# Fitting a Minibinder to a Bacterial Diphosphokinase

A helical serine, offering hydrogen bonds through both its hydroxyl and its backbone, marks the binding site on this target, 2-amino-4-hydroxy-6-hydroxymethyldihydropteridine diphosphokinase from Gammaproteobacteria. The structures and binding changes below were predicted by computation, not observed in experiments.

Target sequence: MHRVYVSLGSNINRFQHIGAALDALDERFSPLTISKVYDCQPIGFIGDNFLNLVVGFDSQLSVGEIMNVLHEIEDNNNRQRTGPKFGARTLDIDILLYDNLVGVIDGVTLPRGEIIENAFVLLPLTDIAGDKIHPELNVTYNSLWQSYNQTSQHLSEIEFIWQKRKIS

Starting binder, 86 residues: GRYDLTPREEINLRNQRRLIKLLVEFAKVKGGELSPKDFEEFVSFFLKKMRLAFEKIPPEDARDMTEEELKRFITEVWEEFLRRIQ

The binder's helix 2 lay against that serine, S147, and against target V139 and S143. Helix 1 met target I116, E117, E136 and L137, while the N-terminal loop reached target F45. Each step was compared with the reference, the best design up to that point.

## Step 1: S44→V

Binder S44, on helix 2, only grazed target S143, Q146 and S147. In the S44→V mutant, predicted target binding was greatly enhanced, and this design became the reference. Valine settled against those same residues, suggesting that its branched, nonpolar side chain filled space that serine had left open.

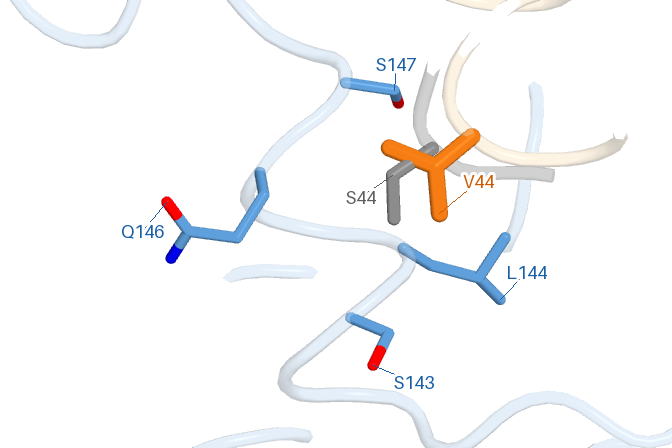
S44→V beside target S143, Q146 and S147, with the old side chain gray, the new one orange and target residues blue. In every panel, a dashed line is a polar contact in that particular model; the description keeps to bonds found in a majority of the models.

## Step 2: E9→R

Binder E9, on helix 1, rested on target G44. With E9→R, the binder was predicted to grip the target about the same, so the reference stood. Arginine also rested on G44. Neither residue formed a salt bridge with the target, which may be why reversing the charge mattered little.

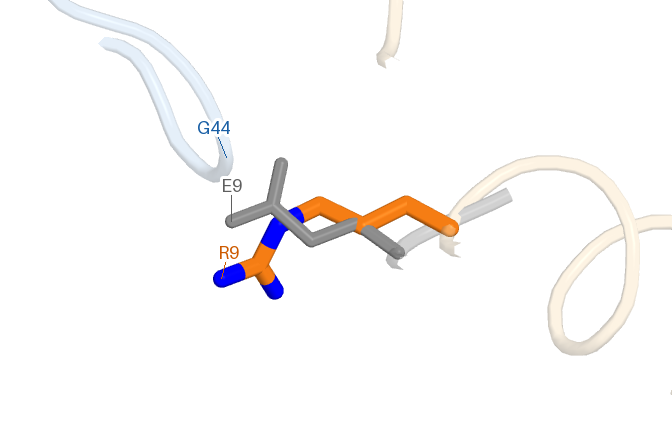
E9→R near target G44.

## Step 3: Y3→F

In the binder's loop, Y3 lay against target P42, F45 and F50. With Y3→F, the modelled binder held the target about as firmly, and the mutation was not kept. Phenylalanine retained only the F50 contact, implying that the hydroxyl and the other packing contributed little.

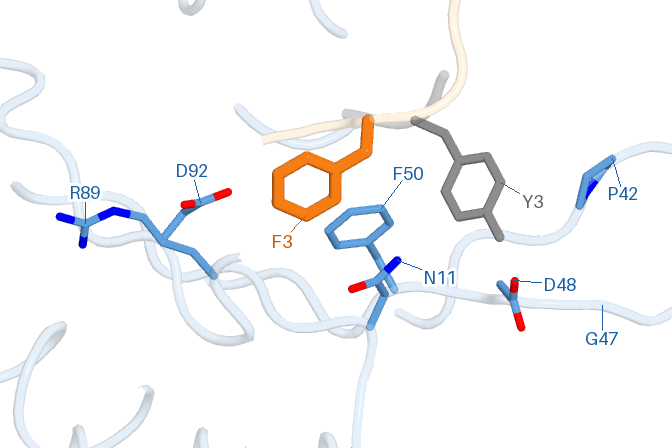
Y3→F with target P42, F50, R89 and D92.

## Step 4: F39→Y

Binder F39, on helix 2, had no consistent contact with the target. Predicted binding by the F39→Y variant surpassed that of the reference, and Y39 was carried forward with V44. Tyrosine hydrogen-bonded to the backbone of target L137 and packed against L137 and V139, although binder Y3 lost target F45. The added hydroxyl probably anchored the ring where it could pack.

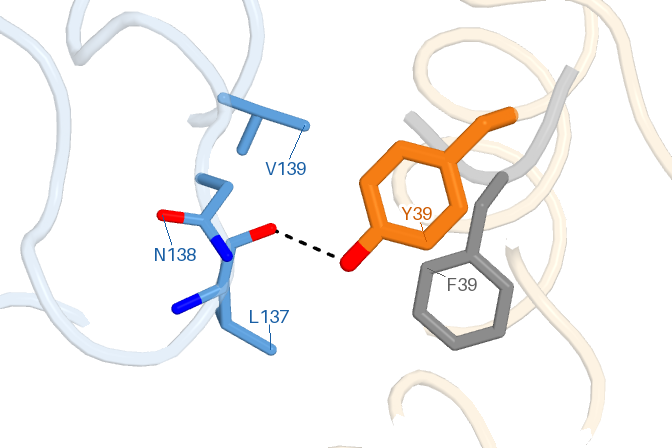
F39→Y beside target L137, N138 and V139.

## Step 5: L47→Y

Binder L47, on helix 2, sat against target I116 and S147. Variant L47→Y was computed to be strongly affinity-lowering and was discarded. Tyrosine hydrogen-bonded to the target's I116 backbone and packed against I116, L144 and Y148, but binder L23, V24 and Y39 all lost their packing on target L137. The larger ring may have levered the neighboring interface apart.

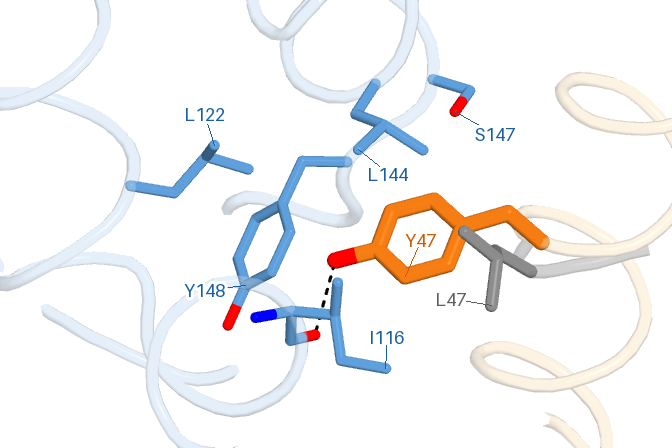
L47→Y among target I116, L144, S147 and Y148.

## Step 6: Y3→F + E9→D + Y39→P

In the reference, binder Y3 and E9 now lacked stable target contacts, whereas Y39 engaged target L137 and V139. Predicted binding was diminished in the Y3→F + E9→D + Y39→P mutant, which was set aside.

The binder shifted: F3 met target R89 and D92, D9 brushed target G44, and P39 made no lasting contact. Proline removes the tyrosine's hydrogen bond and tends to distort helices, making it a plausible cause, though it was not tested alone.

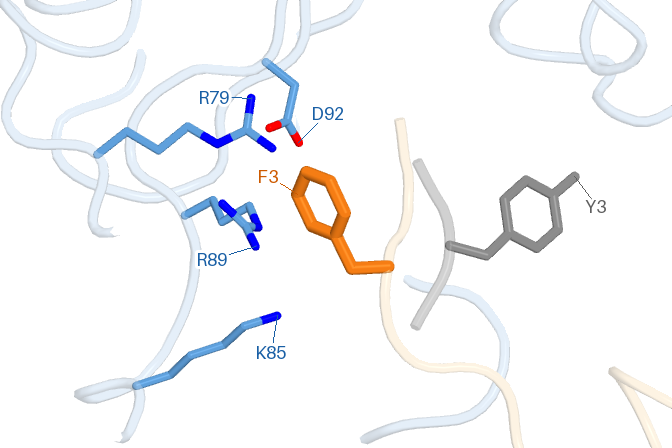
Y3→F near target R89 and D92, with the old binder superimposed on the new pose.

## Step 7: G1→W + V43→M + V44→D

Binder G1, in the loop, skimmed target F50 and F120. On helix 2, V43 touched target V139, and V44 touched S143, Q146 and S147. With G1→W + V43→M + V44→D, the binder was expected to grip the target far worse, and the reference stayed.

W1 packed and hydrogen-bonded with target D92, M43 kept V139, and D44 traded its packing for a hydrogen bond to the S147 backbone. Binder R17 gained a salt bridge to target E114, but L23 and V24 lost target L137, and L47 lost target I116. Stripping water from a charged aspartate may have been costly, although the mutations' effects could not be separated.

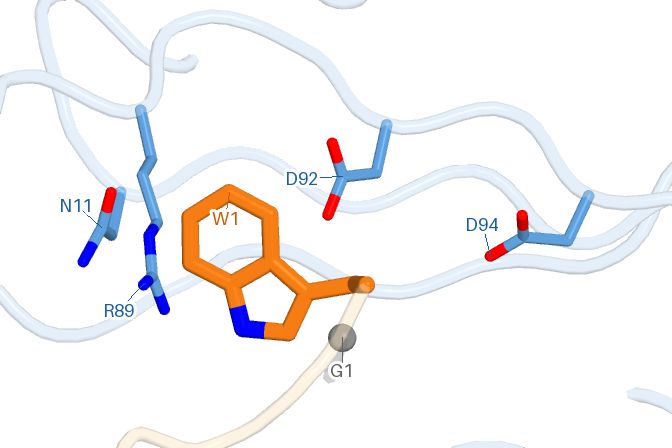
G1→W near target N11, R89, D92 and D94, with the old binder overlaid on the new pose.

## Step 8: V44→L

Binder V44 nestled against target S143, Q146 and S147. With V44→L, the modelled binder held the target less firmly, so valine remained. Leucine reached target L144 in place of Q146. Meanwhile, binder Y39 lost target V139, L47 lost target S147, and R51 lost its hydrogen bond to target Y148. The longer side chain apparently crowded a space suited to valine.

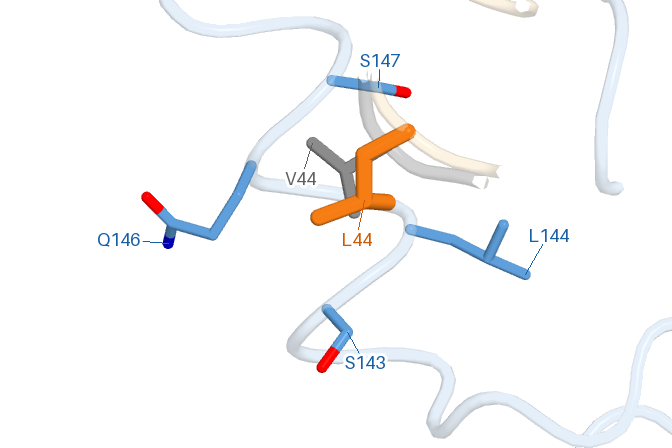
V44→L beside target S143, L144, Q146 and S147.

## Step 9: D4→L + E9→S + R51→K

Binder loop residue D4 touched target F45, while E9 had no regular partner. R51, on helix 2, hydrogen-bonded to the backbones of target I116 and S147 and the side chains of S147 and Y148, also packing against Y148. Predicted binding by the D4→L + E9→S + R51→K variant trailed that of the reference, which was retained.

The binder moved, and its E10 gained a salt bridge to target K85. L4 grazed target F86, and S9 stayed free. K51 kept only the S147 side-chain bond and Y148 packing. Lysine cannot reproduce arginine's broad spread of hydrogen-bond donors, a possible explanation that this combined step could not confirm.

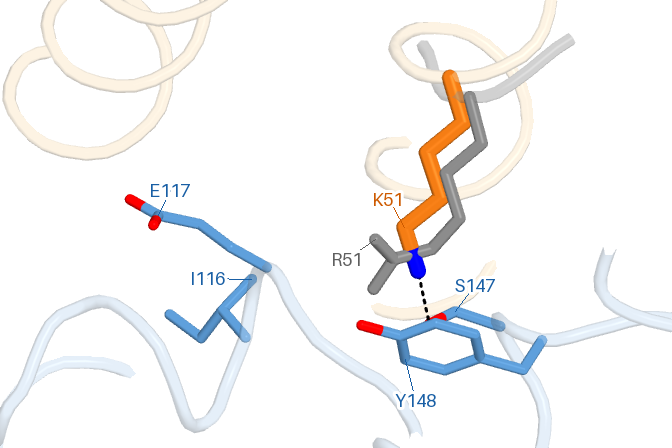
R51→K with target I116, E117, S147 and Y148.

## Step 10: G1→Y + E40→Q + V44→S

Binder G1 lightly touched target F50 and F120. E40, on helix 2, lay against target V139 and S143 and hydrogen-bonded to the latter, while V44 covered S143, Q146 and S147. Variant G1→Y + E40→Q + V44→S was predicted to lower affinity and was dropped.

Y1 packed against F50 and F120, and Q40 added hydrogen bonds to target T140. S44 bonded to the Q146 and S147 backbones but left S143, and binder R51 lost its bond to the S147 backbone. Given step 1, removing valine probably outweighed the new polar contacts.

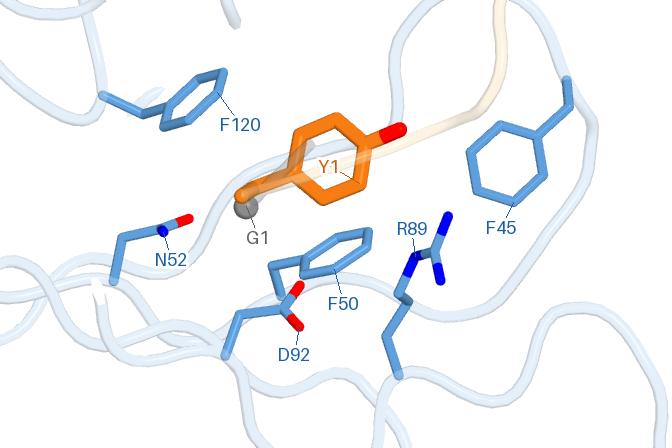
G1→Y near target F45, F50, N52 and F120.

## Step 11: T75→E

Binder T75, on helix 3, had no persistent target contact. Computed binding was essentially preserved in the T75→E mutant, leaving the reference unchanged. Glutamate found no partner either, as expected for a position outside the interface.

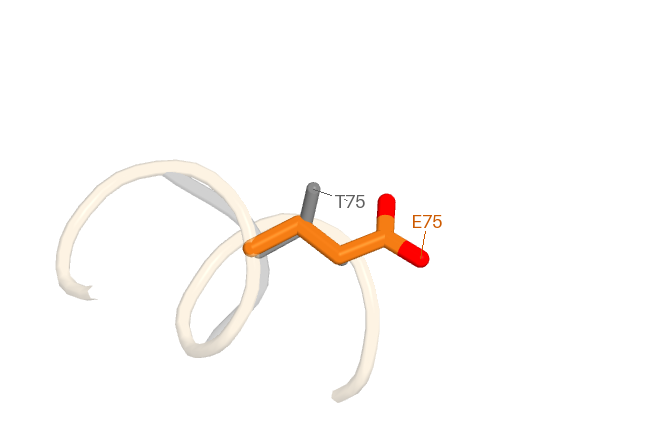
T75→E, with no target residue near enough to show.

## Step 12: R17→L + I20→L + E40→R

On helix 1, binder R17 formed a salt bridge with target E117, and I20 touched target I116. Binder E40 engaged target V139 and S143. With R17→L + I20→L + E40→R, the binder was predicted to grip the target far worse and was rejected. It could not be placed reliably, so no new contacts could explain the result. Losing the salt bridge, reshaping position 20 or reversing the charge at 40 might each have contributed.

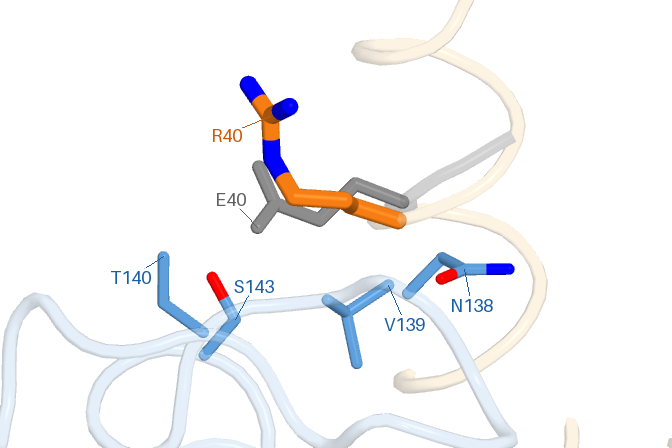
E40→R near target V139, T140 and S143, with the variant superimposed on the earlier design's pose.

## Step 13: Y3→W + K48→V + R51→A

Binder Y3 lacked a steady partner, K48 on helix 2 leaned on target S147, and R51 bonded to target I116, S147 and Y148. With Y3→W + K48→V + R51→A, the modelled binder held the target much less firmly, and none of the mutations was kept.

W3 remained unengaged and V48 still touched S147, but A51 lost all of arginine's contacts. Binder V24 also lost target L137, and V44 lost target Q146. Together with step 9, this pointed to R51 as important, although it was never mutated alone.

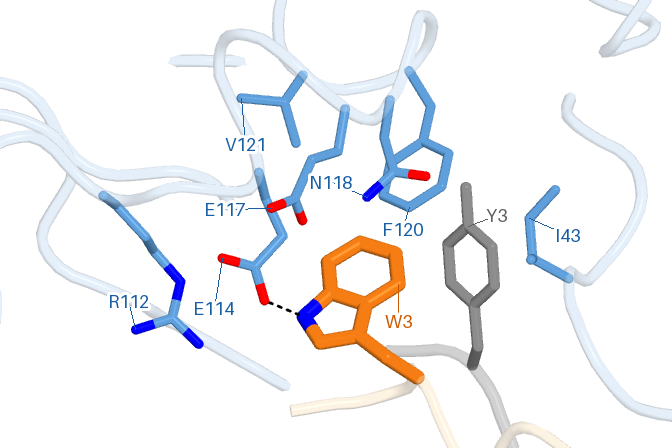
Y3→W with target I43, E114, E117 and F120.

## Step 14: L13→V

Binder L13, on helix 1, rested against target E117. Predicted binding by the L13→V variant resembled that of the reference, which stayed in place. The shorter valine no longer reached E117, while binder Y3 regained target F45. Either the leucine contact was minor or the changes offset each other.

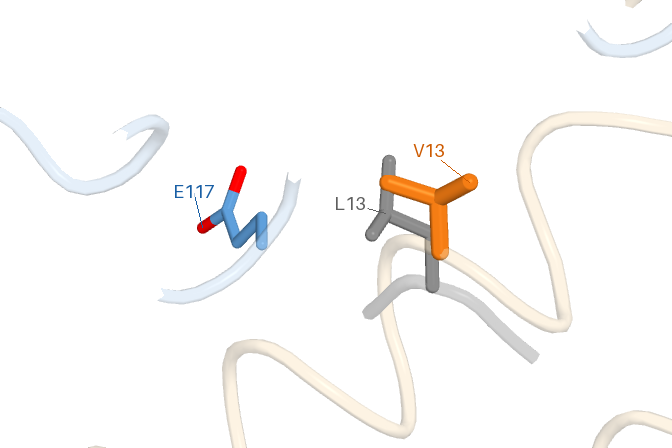
L13→V near target E117.

## Step 15: D4→N

Binder D4 lay against target F45. Variant D4→N was computed to be affinity-preserving and was not adopted. Asparagine, similar in size but neutral, kept the contact, suggesting that it did not depend on charge.

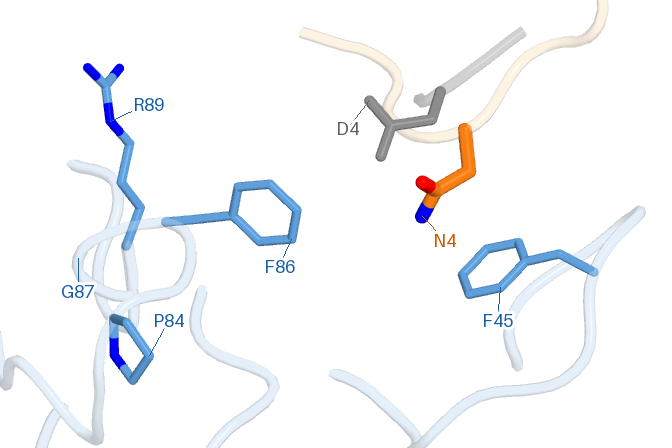
D4→N beside target F45, F86 and R89.

## Step 16: L47→T

Binder L47 spanned target I116 and S147. Predicted binding was diminished in the L47→T mutant, so leucine stayed. Threonine touched only S147, and binder R51 lost its bond to that residue's backbone. Threonine seemed too short where tyrosine had seemed too bulky.

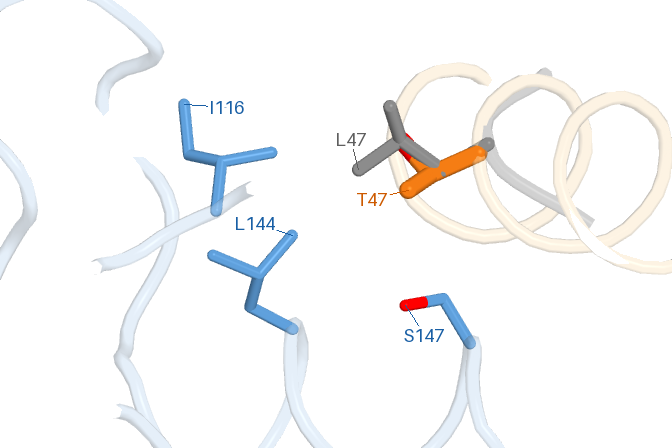
L47→T beside target I116, L144 and S147.

## Step 17: R2→Y

Binder R2, in the loop, just brushed target R89. With R2→Y, the binder was expected to grip the target about the same, and the reference held. Tyrosine made glancing contact with target F50, R89 and D92, while binder Y3 picked up target P42 and F45. Contacts from this loop again appeared to count for little.

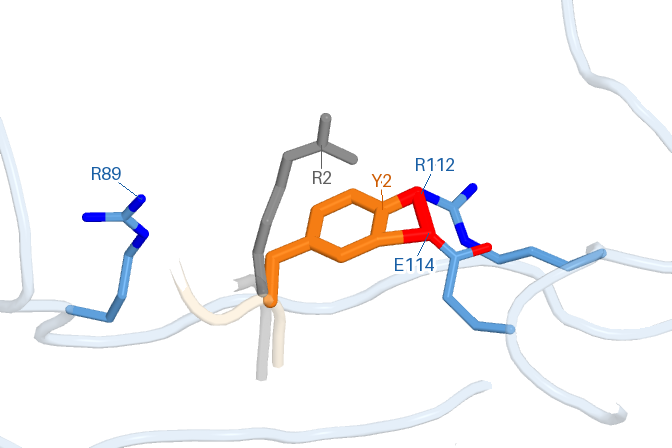
R2→Y near target R89, R112 and E114.

## Step 18: R8→A + A27→L + L52→E

Binder R8 and A27 on helix 1, and L52 on helix 2, all lacked sustained target contact. With R8→A + A27→L + L52→E, the modelled binder held the target more firmly and became the reference.

L27 grazed target L137, while A8 and E52 remained unengaged. The binder's G1 backbone gained a hydrogen bond to target N52, and R17 gained a salt bridge to target E114. However, binder I20 lost target I116, and L23 and V24 lost L137. These mixed changes did not clearly explain the gain, and no single mutation could be credited.

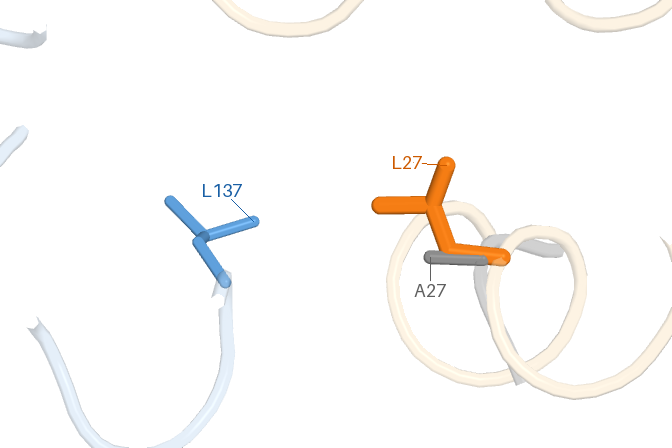
A27→L beside target L137.

## The resulting design

The best design overall carried R8→A + A27→L + F39→Y + S44→V + L52→E and was predicted to bind far better than the start.

Final sequence: GRYDLTPAEEINLRNQRRLIKLLVEFLKVKGGELSPKDYEEFVVFFLKKMREAFEKIPPEDARDMTEEELKRFITEVWEEFLRRIQ

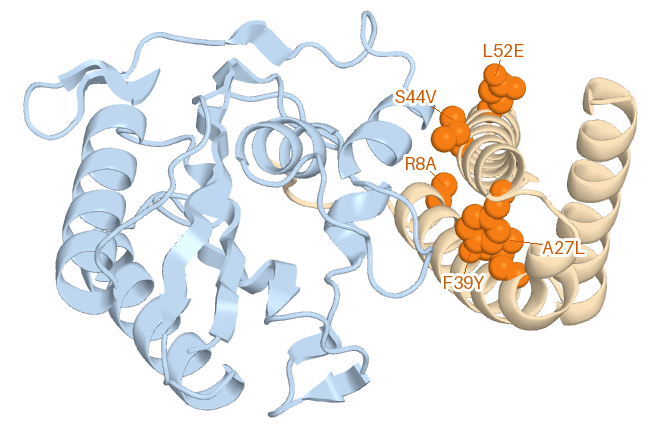
The whole final complex, with the target pale blue, the binder pale orange and side chains differing from the start as orange spheres.

## What the target wants from a binder

The predictions favored an interface carried by binder helix 2, with closely fitted side chains. Single mutations gave the firmest evidence: valine at 44 against target S143, Q146 and S147, leucine at 47 reaching target I116, and tyrosine at 39 bonding to the target's L137 backbone.

Combined mutations more tentatively supported arginine at 51 for target I116, S147 and Y148, arginine at 17 for the acidic target residues E114 and E117, and glutamate at 40 beside target S143. Binder A8, L27 and E52 were favored as a set, while positions 2, 3, 4, 9, 13 and 75 tolerated the single substitutions tried.

The predictions disfavored serine or leucine at 44 and tyrosine or threonine at 47. Less certainly, they argued against aspartate at 44, proline at 39 and replacing R51. New hydrogen bonds at 44 or 47 did not appear to repay the loss of a snug nonpolar fit.